# A minibinder against a Rhodomicrobium globin

The target is a globin from Rhodomicrobium: MTYLNKIGGSQTVDRIIEEFFKRMDALPEARAVRDLHREDLAQTKGVMKRYFSEWLNRPAGIATPLGQSGLASRHATMPIGATERDAWMQCMREALHAVVTDEQIRSELEERLYQLADHLRNDEEK

The starting binder is: SERERLRVWLAANKIIWFFLILMYFDFTGEGGHSAEKEAFLKETEDLEDSYIKKIAELKAKLAQ

In silico complex, binder last:
Amino acid sequence: MTYLNKIGGSQTVDRIIEEFFKRMDALPEARAVRDLHREDLAQTKGVMKRYFSEWLNRPAGIATPLGQSGLASRHATMPIGATERDAWMQCMREALHAVVTDEQIRSELEERLYQLADHLRNDEEK
Amino acid sequence: SERERLRVWLAANKIIWFFLILMYFDFTGEGGHSAEKEAFLKETEDLEDSYIKKIAELKAKLAQ
């Protein structure tokens, strides 16, 4: 059974992404994101909902080797610092707590997100 | 203000960038690519490029 099925399907993903943006809006430096034109924000949300659903549709326990990413070199000139990563992770963790009720599933998803976020930090330091 | 608009575009771009990296790692670990996965990745990269362009325009206006 995939994580997507375990949390209740794409409707749950929709709620997670909406909660994520709600909490990003509460950050002082990100409040202006809500003033961004609704078309750009709606497209961004749509992309995130599709990607997050695909990511959760993988069988549990499958890991992807980190460090084979062509995307890391594409983003090497666009620094993401520890402050931005930590703010993102906090907002995502809070969204998972608000929407995903099973504590073990929630903890497993947080661990997978931390692994990816840690890889982002390592790429910035290069 | 223009500075607030710049911060907004920077924040939006970082969010997209983070999800692009998340999905790319998961896709490249499962073998070959499908045309559907490549089209979806292309759509996301185009959105990111749009935000990068708007950021550059705002920076140019602030330098005047």
């Amino acid at each position: 059974m995939t994580y997507l099925n375990k949390i209740g399907g794409s409707q749950t993903v929709d709620r997670i992404i909406e909660e994520f943006f709600k909490r990003m809006d509460a950050l002082p430096e990100a409040r202006a994101v809500r003033d961004l034109h609704r078309e750009d924000l709606a497209q961004t949300k749509g992309v995130m909902k599709r990607y997050f659903s695909e990511w959760l549709n993988r069988p549990a326990g499958i890991a992807t080797p980190l460090g084979q990413s062509g995307l890391a070199s594409r983003h090497a000139t666009m620094p993401i610092g520890a402050t931005e990563r930590d703010a993102w992770m906090q907002c995502m963790r809070e969204a998972l707590h608000a929407v995903v009720t099973d504590e073990q599933i929630r903890s497993e998803l947080e661990e997978r997100l931390y692994q990816l976020a840690d890889h982002l930090r390592n790429d910035e330091e290069k | 203000s223009e500075r607030e608009r710049l911060r907004v575009w920077l924040a939006a771009n970082k969010i997209i960038w983070f999800f692009l990296i998340l999905m790319y790692f998961d896709f490249t670990g499962e073998g070959g690519h499908s045309a559907e996965k490549e089209a979806f990745l292309k759509e996301t990269e185009d959105l990111e490029d749009s935000y990068i362009k708007k950021i550059a325009e705002l920076k140019a206006k602030l330098a005047q």

All structures and outcomes here are computed, not measured, and real binding may differ.

## Helix 1 and its surroundings

Would the M23Y variant outcompete the starting binder? Plausibly not; the predictions look evenly matched. Neither methionine nor tyrosine at this helix 1 position gives a reliably placed complex, so there are no contacts to interpret. The start remains our baseline.

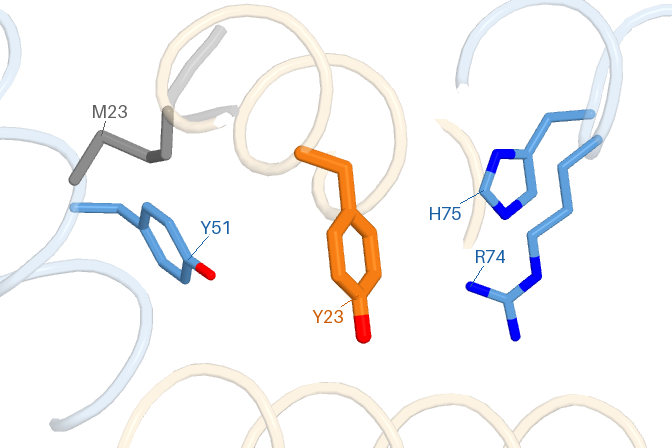
M23Y near target Tyr51, Arg74 and His75, with the old binder overlaid on the new pose, the old side chain gray, the new orange and target residues blue. Throughout, dashed lines are the polar contacts of just the one model drawn; the description keeps to bonds found in a majority of the models.

Is W9K enhancing, neutral or detrimental for predicted affinity? Enhancing, by a wide margin, and it becomes the baseline. The binder now takes a definite position, with Lys9 against target Ala32. A flexible, charged side chain may suit this loop better than a bulky indole, though that modest contact hardly explains so large an effect.

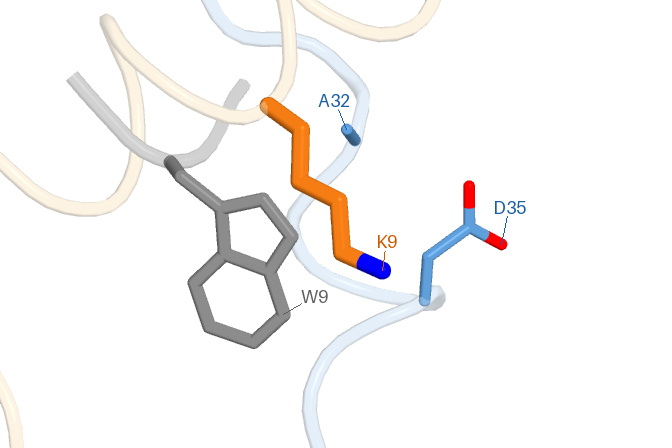
W9K near target Ala32 and Asp35, with the old binder overlaid on the new pose.

Is M23Y+F27I+F40G favourable or unfavourable for binding? Unfavourable, as modelled, so the baseline stays. Binder Tyr23 trades target Val47 for Phe52, and Ile27 keeps target Tyr51 but loses Glu54. On helix 2, Gly40 offers only a backbone hydrogen bond to target Tyr51, where phenylalanine covered Val47, Arg50 and Tyr51. Lost aromatic packing is a likely cause, but no substitution is isolated.

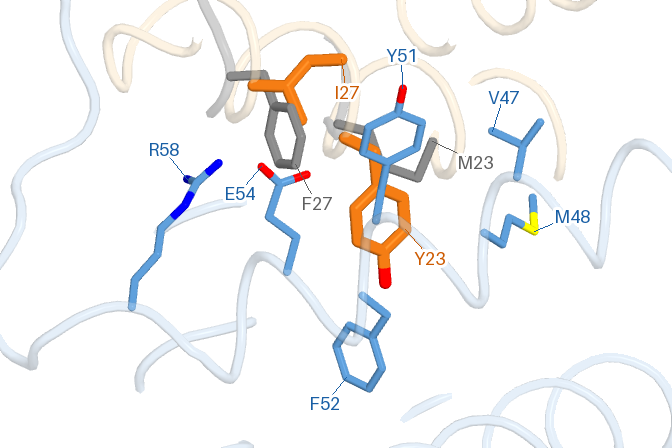
M23Y+F27I with target Val47, Met48, Tyr51, Phe52 and Glu54.

Does V8Q+I21A hurt or help binding? It helps in the prediction, and both carry forward. Binder Gln8 hydrogen-bonds to the backbone of target Pro28, which valine's side chain cannot do. Ala21 keeps target His75 and releases Ile80, while nearby binder Phe25 gains target Leu116 and His119. The new bond, the extra room or both could be responsible.

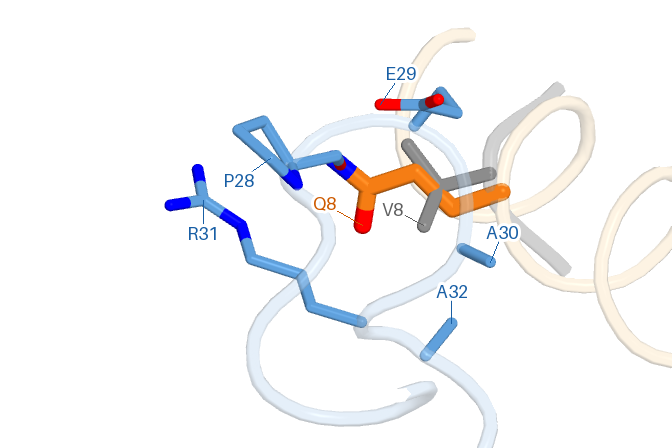
V8Q beside the target loop from Pro28 to Ala32.

Would W17L+T28K+E48M count as affinity-maturing? Yes, predicted affinity rises, and this becomes the baseline. Binder Leu17 rests on target Pro79 and Ile80, where tryptophan met Met78 and Ile80. On helix 2, binder Met48 takes up target Met78, giving up glutamate's salt bridge to Arg74 and hydrogen bond to His75. Binder position 28 makes no lasting contact either way. Leucine and methionine may fit this nonpolar loop better together.

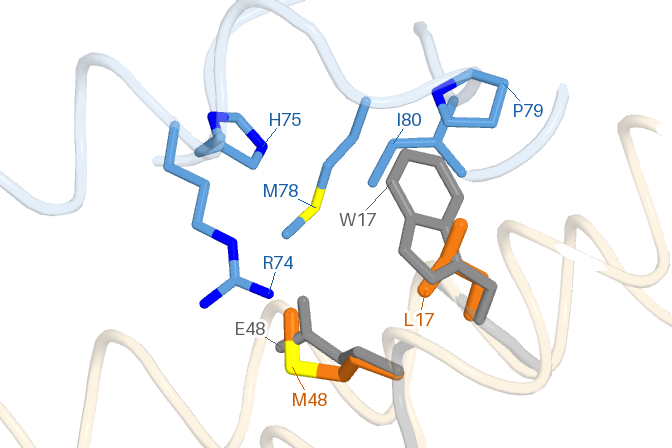
W17L+E48M with target Arg74, His75, Met78, Pro79 and Ile80.

A quick check on F19I+L20F: gain, loss or wash? A large predicted loss, so neither is kept. Binder Phe19 reaches into a hydrophobic pocket of target Ile17, Phe20, Met48, Trp88 and Met92; the shorter isoleucine misses Ile17 and Met92. Binder position 20 trades target Met48 for Val47, and binder Ile15 loses target Trp88. An underfilled pocket is plausible, although the added bulk next door may also matter.

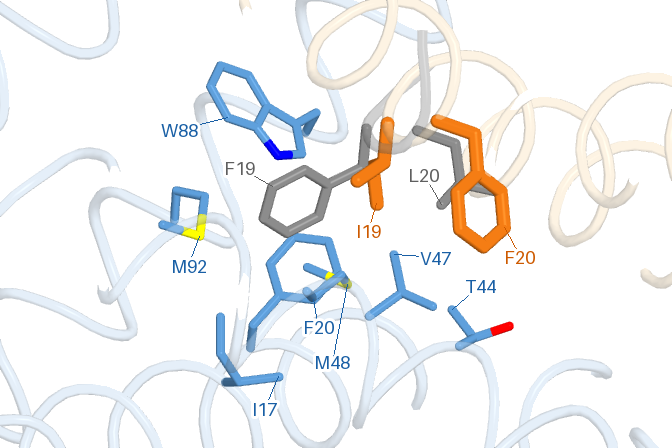
F19I+L20F among target Ile17, Phe20, Thr44, Val47, Met48, Trp88 and Met92.

## The target loop around Ala30

Would Q8R+G29E+K59E outcompete the baseline? Plausibly not; they are predicted to be level, and the baseline stands. Binder Arg8 bonds to the backbone of target Arg31 instead of Pro28, Glu29 only grazes the target, and Glu59 loses lysine's salt bridge to target Glu125. That bridge seems dispensable, perhaps because water competes for it.

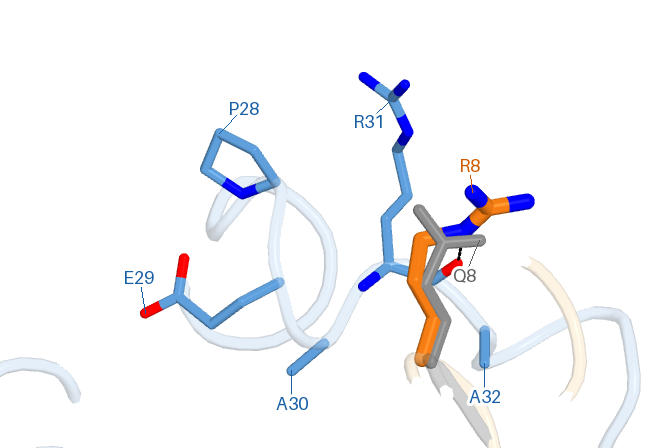
Q8R alongside target Pro28, Glu29, Ala30, Arg31 and Ala32.

How should we classify A12Y+G29H+E45D: enhancing, neutral or detrimental? Neutral for computed affinity, so it is set aside. Binder Tyr12 spreads over target Met24, Ala30, Ala32 and Leu36, Asp45 forms a salt bridge with target Arg74, and His29 remains peripheral. Meanwhile binder Gln8, Lys9 and Ile16 lose target Arg31, Ala32 and Met24, respectively. The tyrosine may simply displace its neighbours.

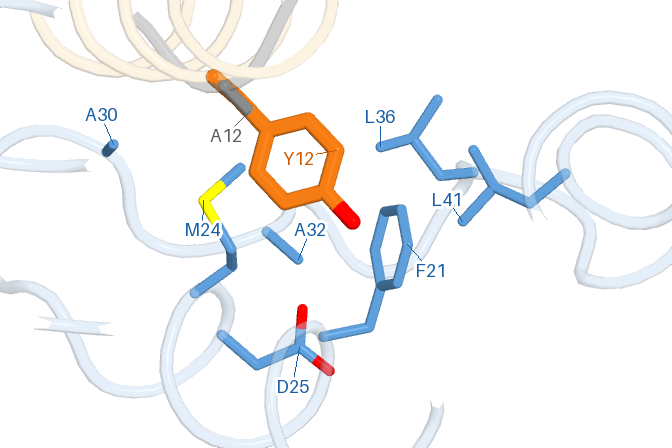
A12Y with target Met24, Ala30, Ala32 and Leu36.

## The target helix bearing Glu84 and Trp88

Is L22Y+F27L+D49I favourable or unfavourable? Neither; modelled binding looks unchanged, and the baseline holds. Binder Tyr22 keeps target Trp88, Leu116 and Leu120 while adding Tyr51, Leu113 and Ala117. However, binder Leu27 loses target Glu54, and Ile49 cannot keep aspartate's salt bridge to target Arg74. Gains and losses may cancel.

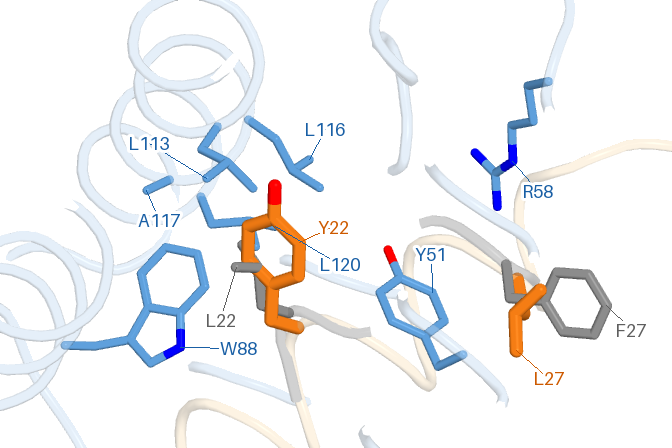
L22Y+F27L with target Tyr51, Trp88, Leu113, Leu116, Ala117 and Leu120.

Does K14R hurt or help? Neither, by prediction, so lysine stays. Both side chains form a salt bridge with target Glu84, and arginine adds a hydrogen bond to the backbone of Pro79. Either positive charge appears adequate here.

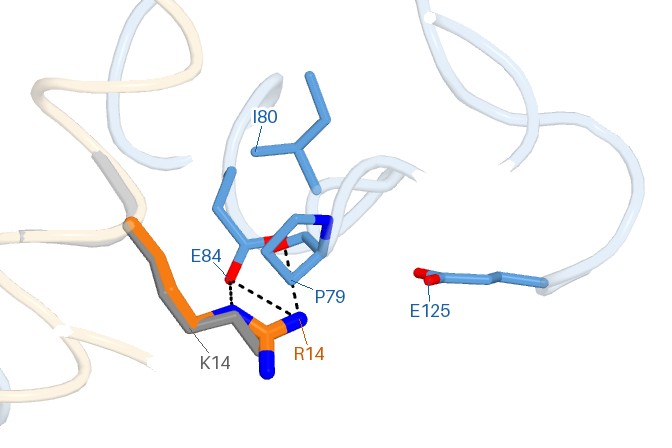
K14R near target Pro79, Ile80, Glu84 and Glu125.

## Helix 2 and the target's Val47 face

Would E43D mature affinity? No, predicted affinity stays flat, and glutamate remains. Binder Glu43 hydrogen-bonds to target Gln43 and lies against Val47, whereas the shorter aspartate merely brushes Arg50. Those glutamate contacts presumably contribute little.

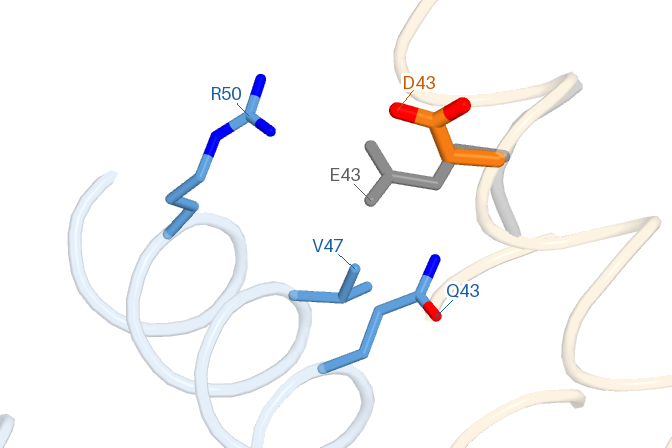
E43D near target Gln43, Val47 and Arg50.

And T44R+S50W: gain, loss or wash? A predicted loss, so it is dropped. Where the small side chains scarcely reached, binder Arg44 forms a salt bridge with target Glu54 and Trp50 leans on target Asp40. Yet binder Leu20, Phe27 and Phe40 lose target Thr44, Tyr51 and Val47, respectively. The added bulk may pry apart existing packing.

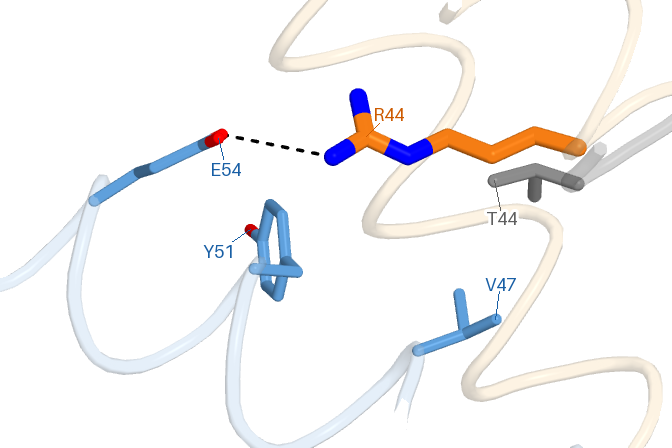
T44R with target Val47, Tyr51 and Glu54.

## The ends of helix 1 and the turn into helix 2

Would L22M+F25D outcompete the baseline? Plausibly not; the computed result is about even, and nothing carries forward. Binder Met22 stays hydrophobic, exchanging target Leu120 for Ala117. Asp25 keeps target Leu71 but loses His75 and Met78, suggesting that the ring at binder position 25 is not essential.

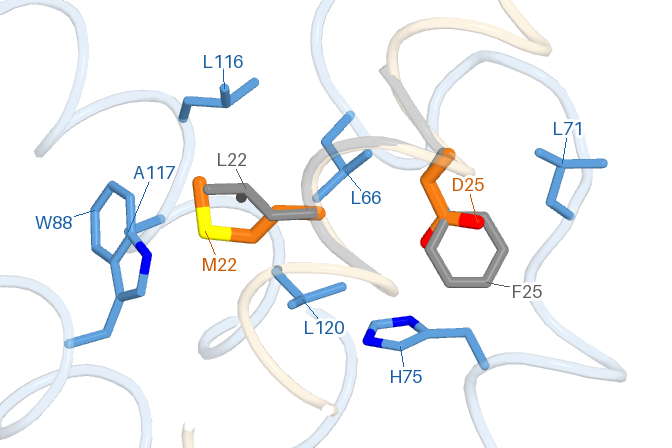
L22M+F25D with target Leu71, His75, Trp88, Leu116, Ala117 and Leu120.

Is G29K+I52K enhancing, neutral or detrimental? Neutral for predicted affinity, leaving the baseline in place. Both positions begin with only glancing contact. Binder Lys29 hydrogen-bonds to the backbone of target Pro65, and Lys52 lies along target Met78. Such contacts may only just repay the cost of ordering flexible side chains.

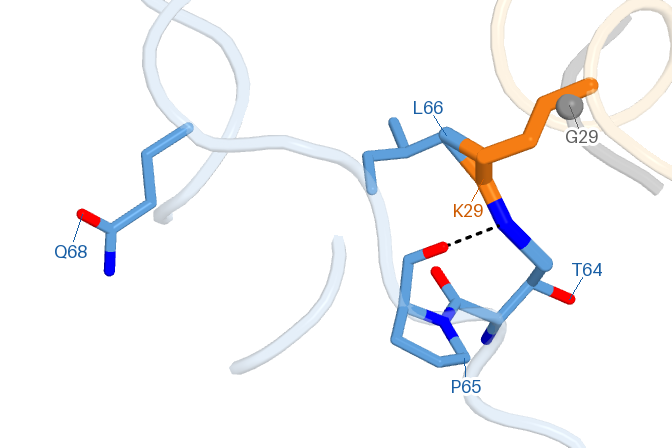
G29K beside target Thr64, Pro65, Leu66 and Gln68.

Is Q8I+F40D favourable or unfavourable? Unfavourable for modelled binding, and it is not kept. Binder Ile8 still touches the target loop but forfeits the Pro28 hydrogen bond. Binder Asp40 gains a salt bridge to target Arg50 but leaves Val47, while binder Met23 also loses Val47 and Asp26 loses target Tyr51. Both rounds that remove Phe40 fare worse, which implicates its ring without isolating it.

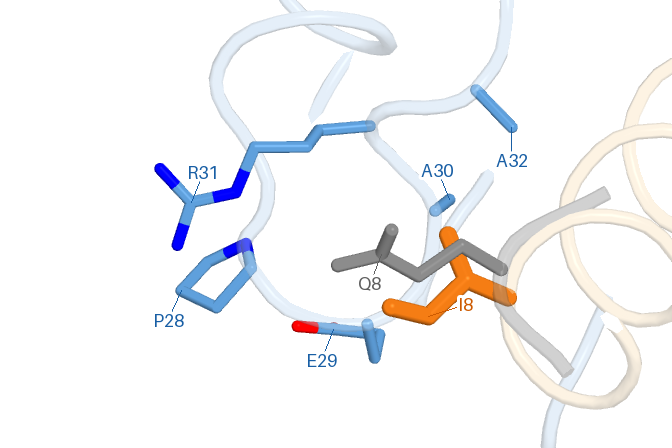
Q8I beside the target loop from Pro28 to Ala32.

Does R5I+E30F hurt or help? Neither; expected binding is similar, and the baseline stays. Binder position 5 hardly reaches the target either way. In the binder's connecting loop, Phe30 replaces a salt bridge to target Arg58 with packing against Arg58 and Pro65, possibly an even trade.

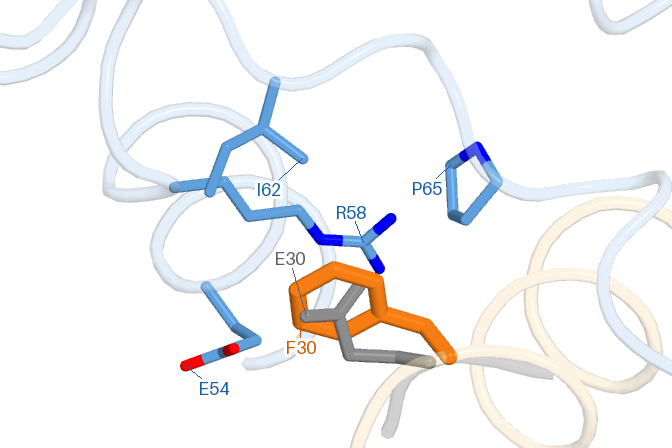
E30F with target Glu54, Arg58, Ile62 and Pro65.

## The whole interface

The best design carries V8Q+W9K+W17L+I21A+T28K+E48M and is predicted to bind far better than the start: SERERLRQKLAANKIILFFLALMYFDFKGEGGHSAEKEAFLKETEDLMDSYIKKIAELKAKLAQ

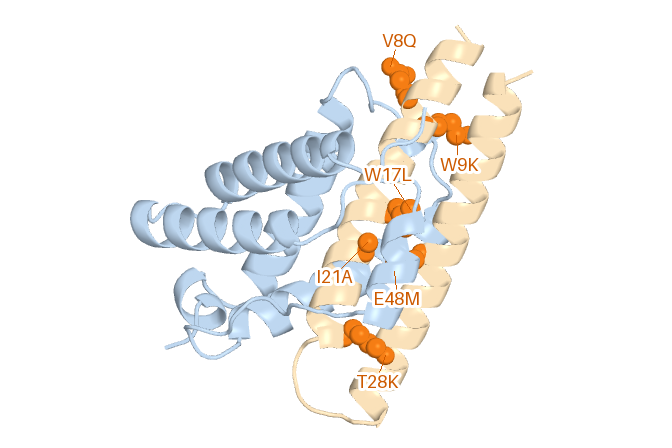
The final complex, with the target pale blue, the binder pale orange and side chains that differ from the start as orange spheres.

So what does this target want? The predictions favour a hydrophobic face on binder helix 1, with Ile15, Phe18, Phe19 and Leu22 around target Trp88, and Leu20 and Met23 against target Met48. Binder Phe27 and Phe40 lay their rings against target Tyr51, while Asp26 hydrogen-bonds to it and pairs with target Arg58.

By the target's Ala30 loop, lysine in place of tryptophan at binder position 9 has the clearest individual support. Grouped substitutions also point to a hydrogen-bond donor at 8, a small residue at 21, and medium-sized nonpolar residues at 17 and 48.

The predictions disfavour shrinking Phe19 while enlarging Leu20, combinations that remove Phe40, and adding bulk at 44 and 50 together. Extra contacts at the rim often bring no predicted benefit, so preserving the central packing comes first.